Review of a minibinder design against YhbY

The target was the ribosome assembly RNA-binding protein YhbY from Desulfobacterales.

Target sequence: MEKLKGFEKKYLRGLAHGRKPLVLIGQKGVTPALFKAIDAALDTHELIKIKFNDFKEKDQKAAACDDIETQTGAVLVGTIGHMAIFYRPQADPDRRKIIIPGRPAKKNLSNI

Starting binder sequence: GNEDYANFSDEEYDRGLAVVKKFISKEMVKRKSEAILFFLIYAILKKLYPKEKDVDDLAYFILMELKEQ

All structures and effects on binding described here were predicted by computation, and none was measured.

The first trial combined D10Q and E11Y in the binder's first helix and was predicted to destabilize the complex. D10 had formed a salt bridge with target K61 and rested against target H82, while E11 only grazed target K58. The variant could not be placed reliably, so the lost charge pairing is only a possible cause. The starting sequence remained the working design.

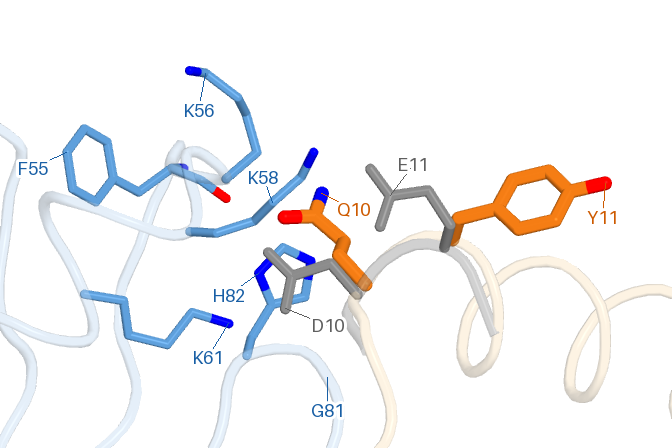
D10Q and E11Y near target F55, K56, K58, K61, G81 and H82, with old side chains gray, new ones orange and target residues blue. Only one of the repeated predictions is pictured each time, with dashes for its possible hydrogen bonds; some don't hold up in repeat predictions, and the text doesn't count them.

With D54T, in a binder loop, the modelled interaction got weaker. The aspartate had paired with target K10 and R13, whereas the uncharged threonine barely reached R13. New contacts from binder A6 to target R13 and T79 apparently did not make up for the salt bridges.

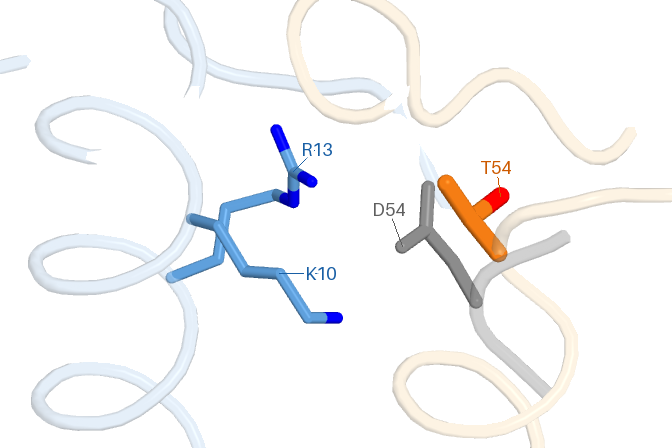
D54T beside target K10 and R13.

F8Y and E11P together were predicted to be deleterious. F8, in the binder's short strand, had made backbone hydrogen bonds with target T79 and G81. Tyrosine still lay against target I80 and bonded to G81, but both it and binder N7 lost their backbone pairing with T79. Proline made no lasting contact and may have distorted the adjoining helix, though neither substitution was tested alone.

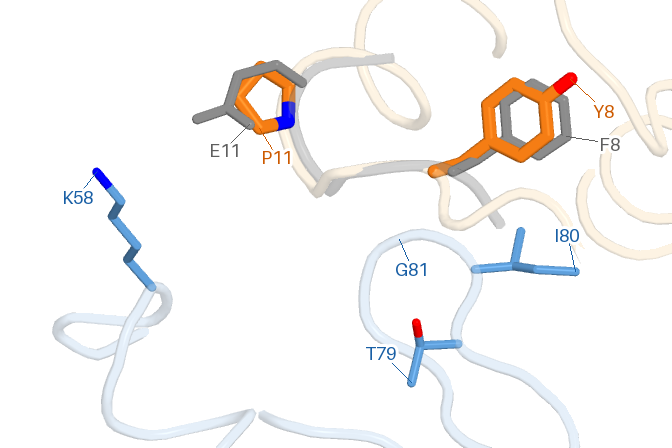
F8Y and E11P with target K58, T79, I80 and G81.

When Y60T and F61L were made in the binder's fourth helix, the modelled interface deteriorated. Threonine kept position 60 against target H17. F61 had occupied a pocket lined by target H17, K49, I80, M83 and I85, of which leucine retained only I80, and the binder shifted on the target. Reduced packing is a plausible cause, but either substitution could have contributed.

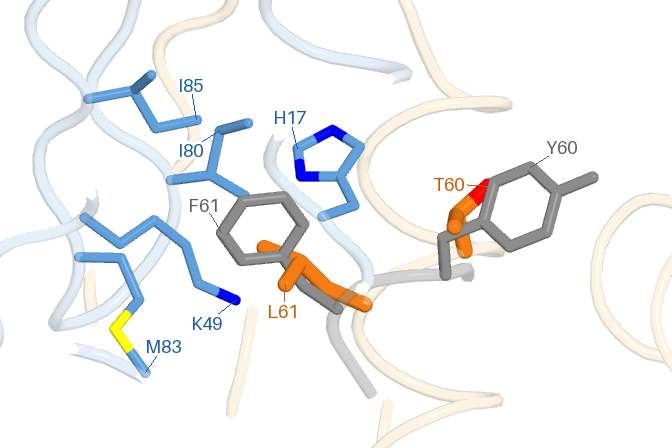
Y60T and F61L with target H17, K49, I80, M83 and I85.

The next pair, D10E and Y13F in the first helix, was predicted to be neutral and was not kept. Glutamate preserved the salt bridge to target K61 and added a hydrogen bond to target H82. Phenylalanine stayed against target G81 but lacked the tyrosine's contact with target I80, so gains and losses may have cancelled.

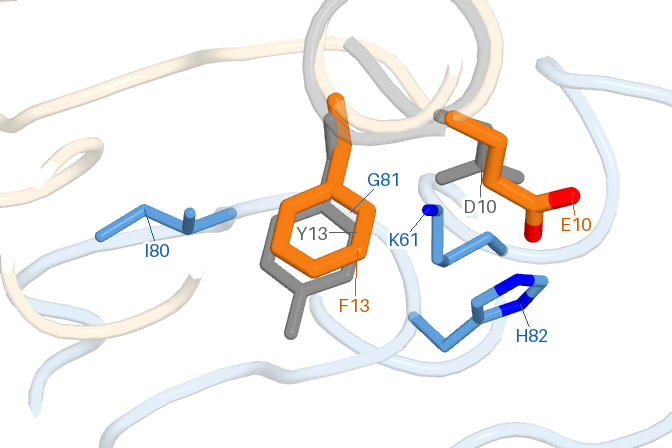
D10E and Y13F with target K61, I80, G81 and H82.

Y5T with F61Y was predicted to stabilize the complex, and both entered the working design. Y61 kept the phenylalanine's pocket contacts, while its hydroxyl added hydrogen bonds to the backbone of target R13 and H17. In the N-terminal loop, T5 gave up the tyrosine's contacts with target L76 and T79, instead hydrogen bonding to target K9 and lying against target V77 and G78. Backbone pairing with T79 also passed from binder N7 to A6. The gain could have come from either site or both.

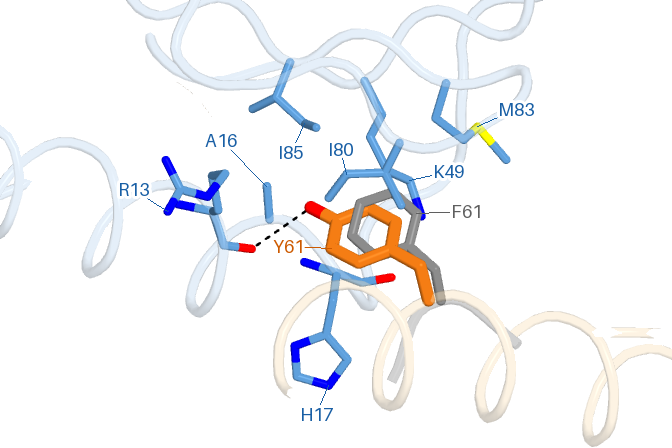
F61Y among target R13, A16, H17, K49, I80, M83 and I85.

A variant carrying D56Y, in the fourth helix, was predicted to bind far more weakly than this new working design. A salt bridge to target K10 gave way to a glancing contact with target H17, and binder T5 lost its hold on target K9, V77 and G78. An aromatic ring was probably a poor replacement for a negative charge beside this basic target helix.

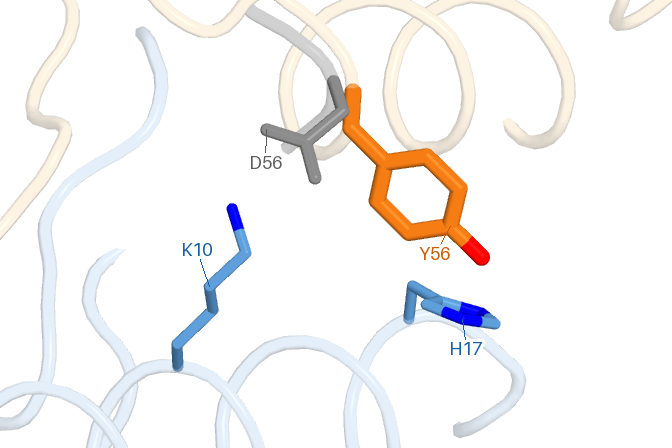
D56Y with target K10 and H17.

With Y60W the modelled interface improved, and the substitution was carried forward. Both the old and the new ring lay against target H17 from the fourth helix. The broader indole may cover the histidine better, but the unchanged contacts do not themselves explain the gain.

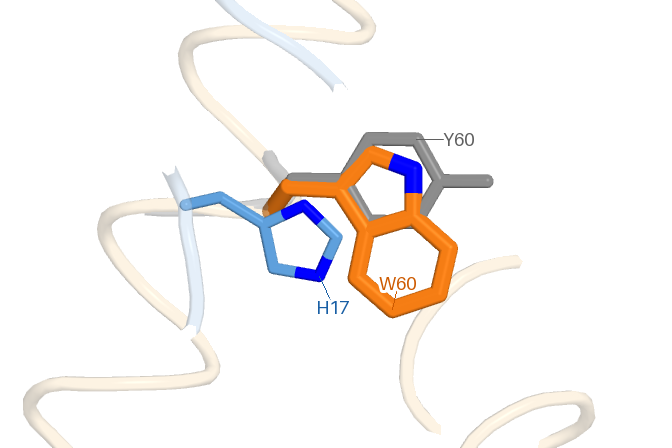
Y60W beside target H17.

E3D, in the N-terminal loop, left the modelled interaction about as strong and was not adopted. Glutamate had brushed target K9, and aspartate brushed target G6 and K9. Shortening so peripheral a side chain while keeping its charge seemed to matter little.

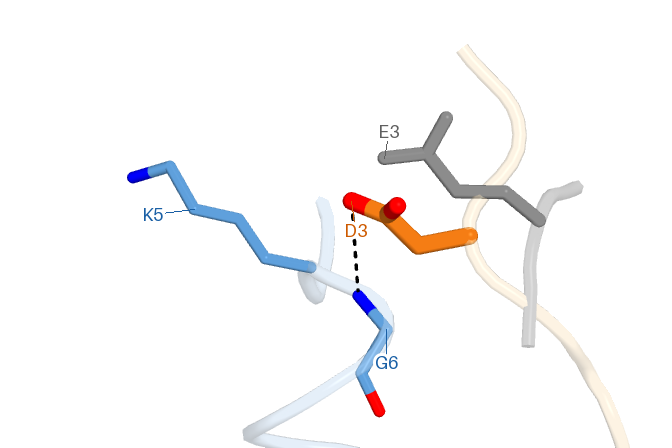
E3D near target K5 and G6.

The combination of W60Y and Y61M was predicted to destabilize the complex. Position 60 still met target H17, but methionine reached only target I80 and M83 and lacked the tyrosine's hydrogen bonds to the target backbone. Because W60Y undid an earlier gain, the methionine's own cost, if any, is unknown.

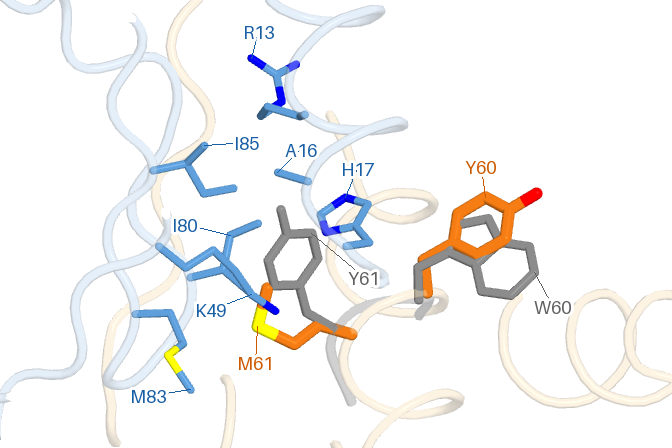
W60Y and Y61M with target R13, A16, H17, K49, I80, M83 and I85.

L58A, also in the fourth helix, weakened the modelled interaction. Leucine and alanine alike only skimmed target I80, so direct contact explains little. Binder Y13 lost its contact with target H82, and binder Y61 its bond to the backbone of target H17, which suggests that the leucine helped hold other interface residues in place.

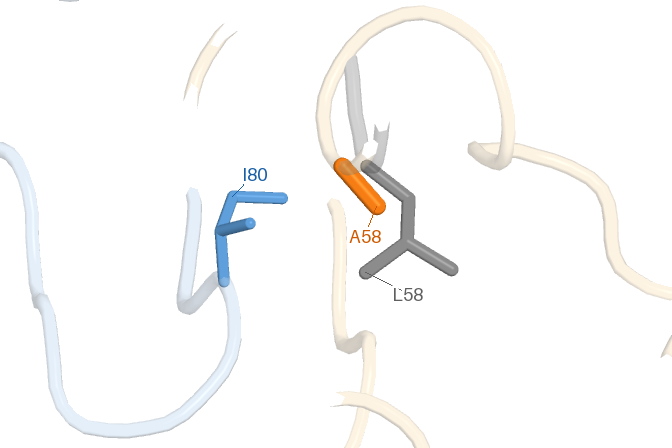
L58A near target I80.

In the first helix, D14L was predicted to be deleterious. Aspartate had hydrogen bonded to target H82, which a leucine side chain cannot do, and leucine found no stable partner. Binder D10 also came away from H82, consistent with this histidine favoring a polar neighbor at position 14.

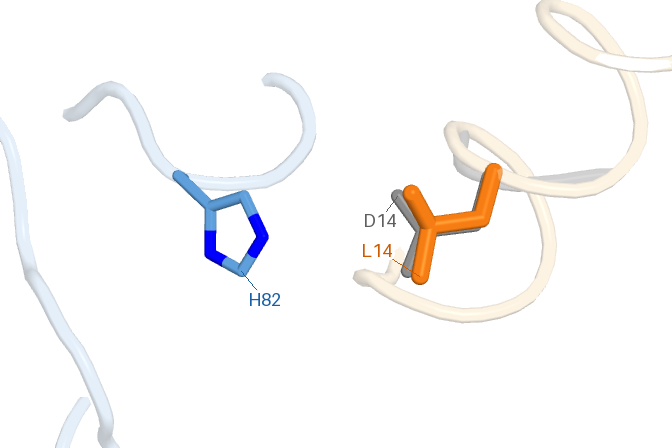
D14L beside target H82.

The modelled interface deteriorated sharply with Y13L. Tyrosine had stretched from the first helix across target I80, G81 and H82, whereas leucine scarcely met G81. The hydrogen bonds from binder D14 and Y61 to the target disappeared as well, so the ring may both cover this target turn and help seat the binder's helices.

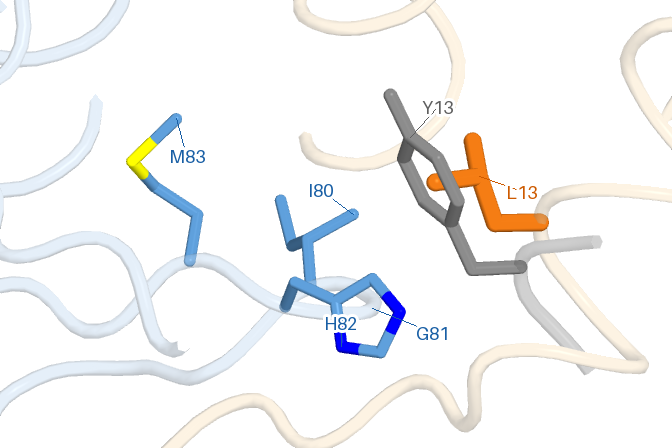
Y13L with target I80, G81, H82 and M83.

E3D was then paired with N7D, with a predicted neutral effect that left the working design unchanged. Position 3 lost its faint contact with target K9. In the binder's strand, aspartate hydrogen bonded to target T79 as the similarly shaped asparagine had, which probably explains why it was tolerated.

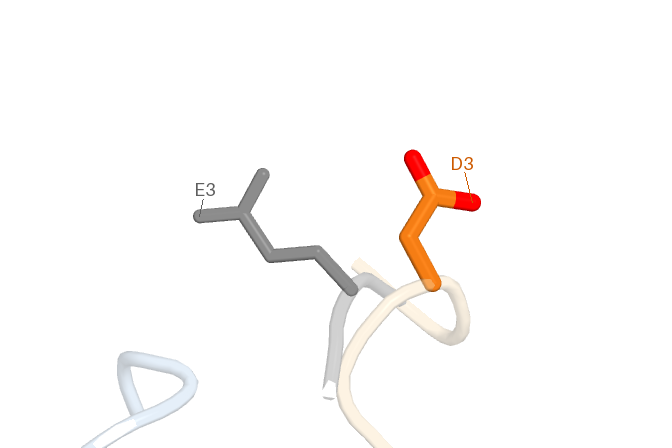
E3D, with no target residue near enough to be drawn.

A variant with D4E and F8L was predicted to bind about as tightly as the working design and was set aside. In the loop, D4 had touched target G6 and made a backbone hydrogen bond to target R13, while E4 made only marginal contacts. L8 preserved both the backbone pairing with target T79 and G81 and the packing against target I80, suggesting that the strand did not need an aromatic ring here.

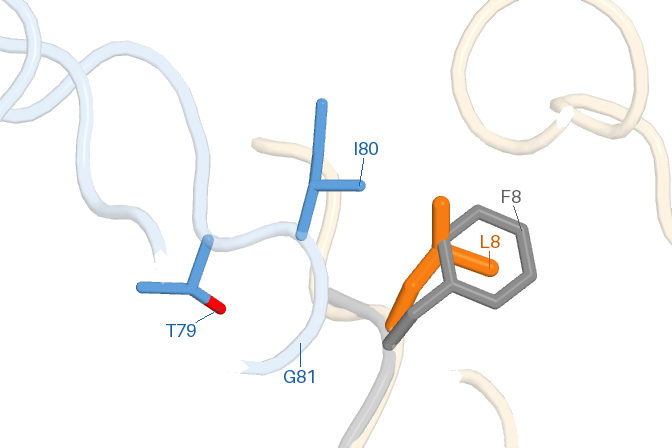
F8L with target T79, I80 and G81.

Y61Q made no appreciable difference to the modelled interaction, and tyrosine was retained. Glutamine lost the bonds to the backbone of target R13 and H17 and some of the packing, but it stayed against target I80 and M83 and hydrogen bonded to target K49. Binder D57 also gained a hydrogen bond to H17. These new polar contacts may have compensated for the ring.

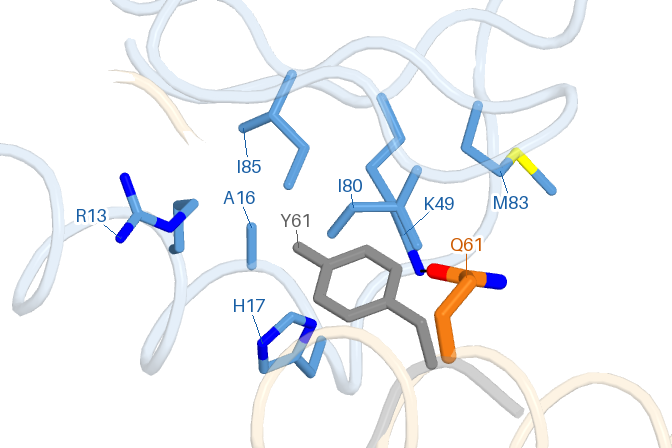
Y61Q among target R13, A16, H17, K49, I80, M83 and I85.

The loop substitution D54Q was predicted to make the binder attach more weakly. Salt bridges to target K10 and R13 dwindled to passing contacts. Since threonine and glutamine differ in shape but both lack a charge, the carboxylate was probably what mattered at this position.

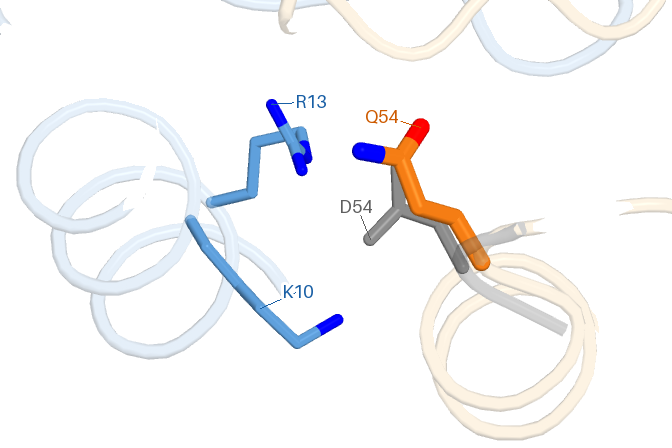
D54Q beside target K10 and R13.

Y61W was predicted to be strongly deleterious. Tryptophan touched all the pocket residues that tyrosine had packed against, and target A16 too, but made no hydrogen bonds to the target backbone. Binder T5 lost its bond to target K9, and binder M64 its contact with target G18. Glutamine had given up the same backbone bonds without penalty, so the indole may have been too bulky, or may have lacked a compensating polar contact.

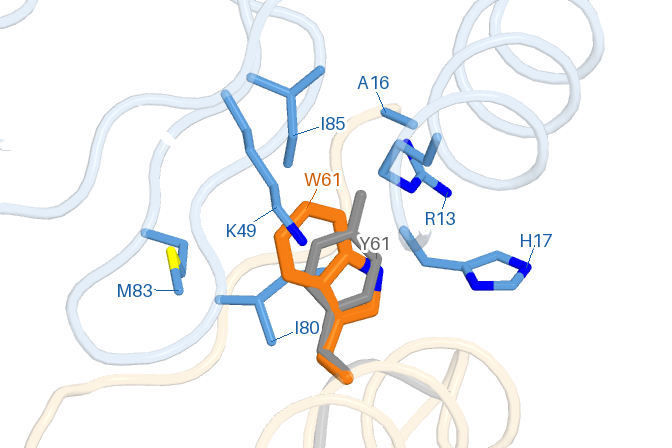
Y61W among target R13, A16, H17, K49, I80, M83 and I85.

Together, Y13E and L58D were predicted to destabilize the complex severely. Y13 had covered target I80, G81 and H82, with L58 at the fringe of I80. No dependable arrangement emerged for the variant, so its contacts are unknown. Placing charges at these packing positions may have disrupted the interface, the binder's fold or both.

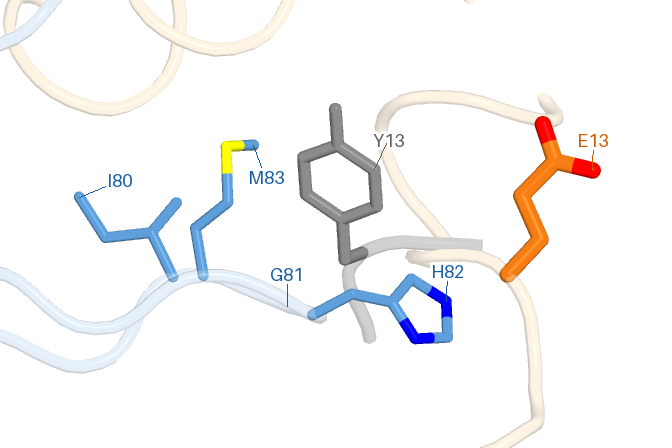
Y13E laid onto the working design's pose, with target I80, G81, H82 and M83.

The best design overall carried Y5T, Y60W and F61Y. It was predicted to bind far more tightly than the starting binder, and its interface was modelled with confidence.

Final binder sequence: GNEDTANFSDEEYDRGLAVVKKFISKEMVKRKSEAILFFLIYAILKKLYPKEKDVDDLAWYILMELKEQ

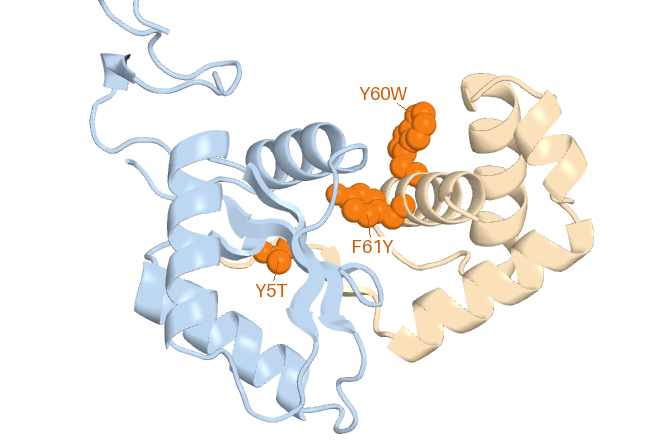
The final complex, with the target pale blue, the binder pale orange and side chains that differ from the start as orange spheres.

Taken together, the predictions favor a binder that meets the target's basic helix with acidic side chains. Binder D54, D56 and D57 paired with target K10, and D54 and D57 also with target R13, although D57 was never varied. Nearby, they favor tryptophan at binder position 60 against target H17, and at position 61 a side chain that both packs against target I80 and M83 and makes a hydrogen bond. Tyrosine did this, and glutamine served about equally well.

Along target T79 to H82, the predictions favor backbone pairing through binder positions 6 and 8, with phenylalanine or leucine at 8, together with an aromatic ring at 13 and aspartate at 14. Leucine at binder position 58 appeared to give indirect support. Threonine at 5 and an acid at 10, facing target K61, are reasonable choices but were tested only in paired substitutions, while positions 3, 4 and 7 tolerated conservative changes. The predictions argue against removing the charge at 14, 54 or 56, shrinking 13 or 58, making both of those acidic, or placing tryptophan at 61.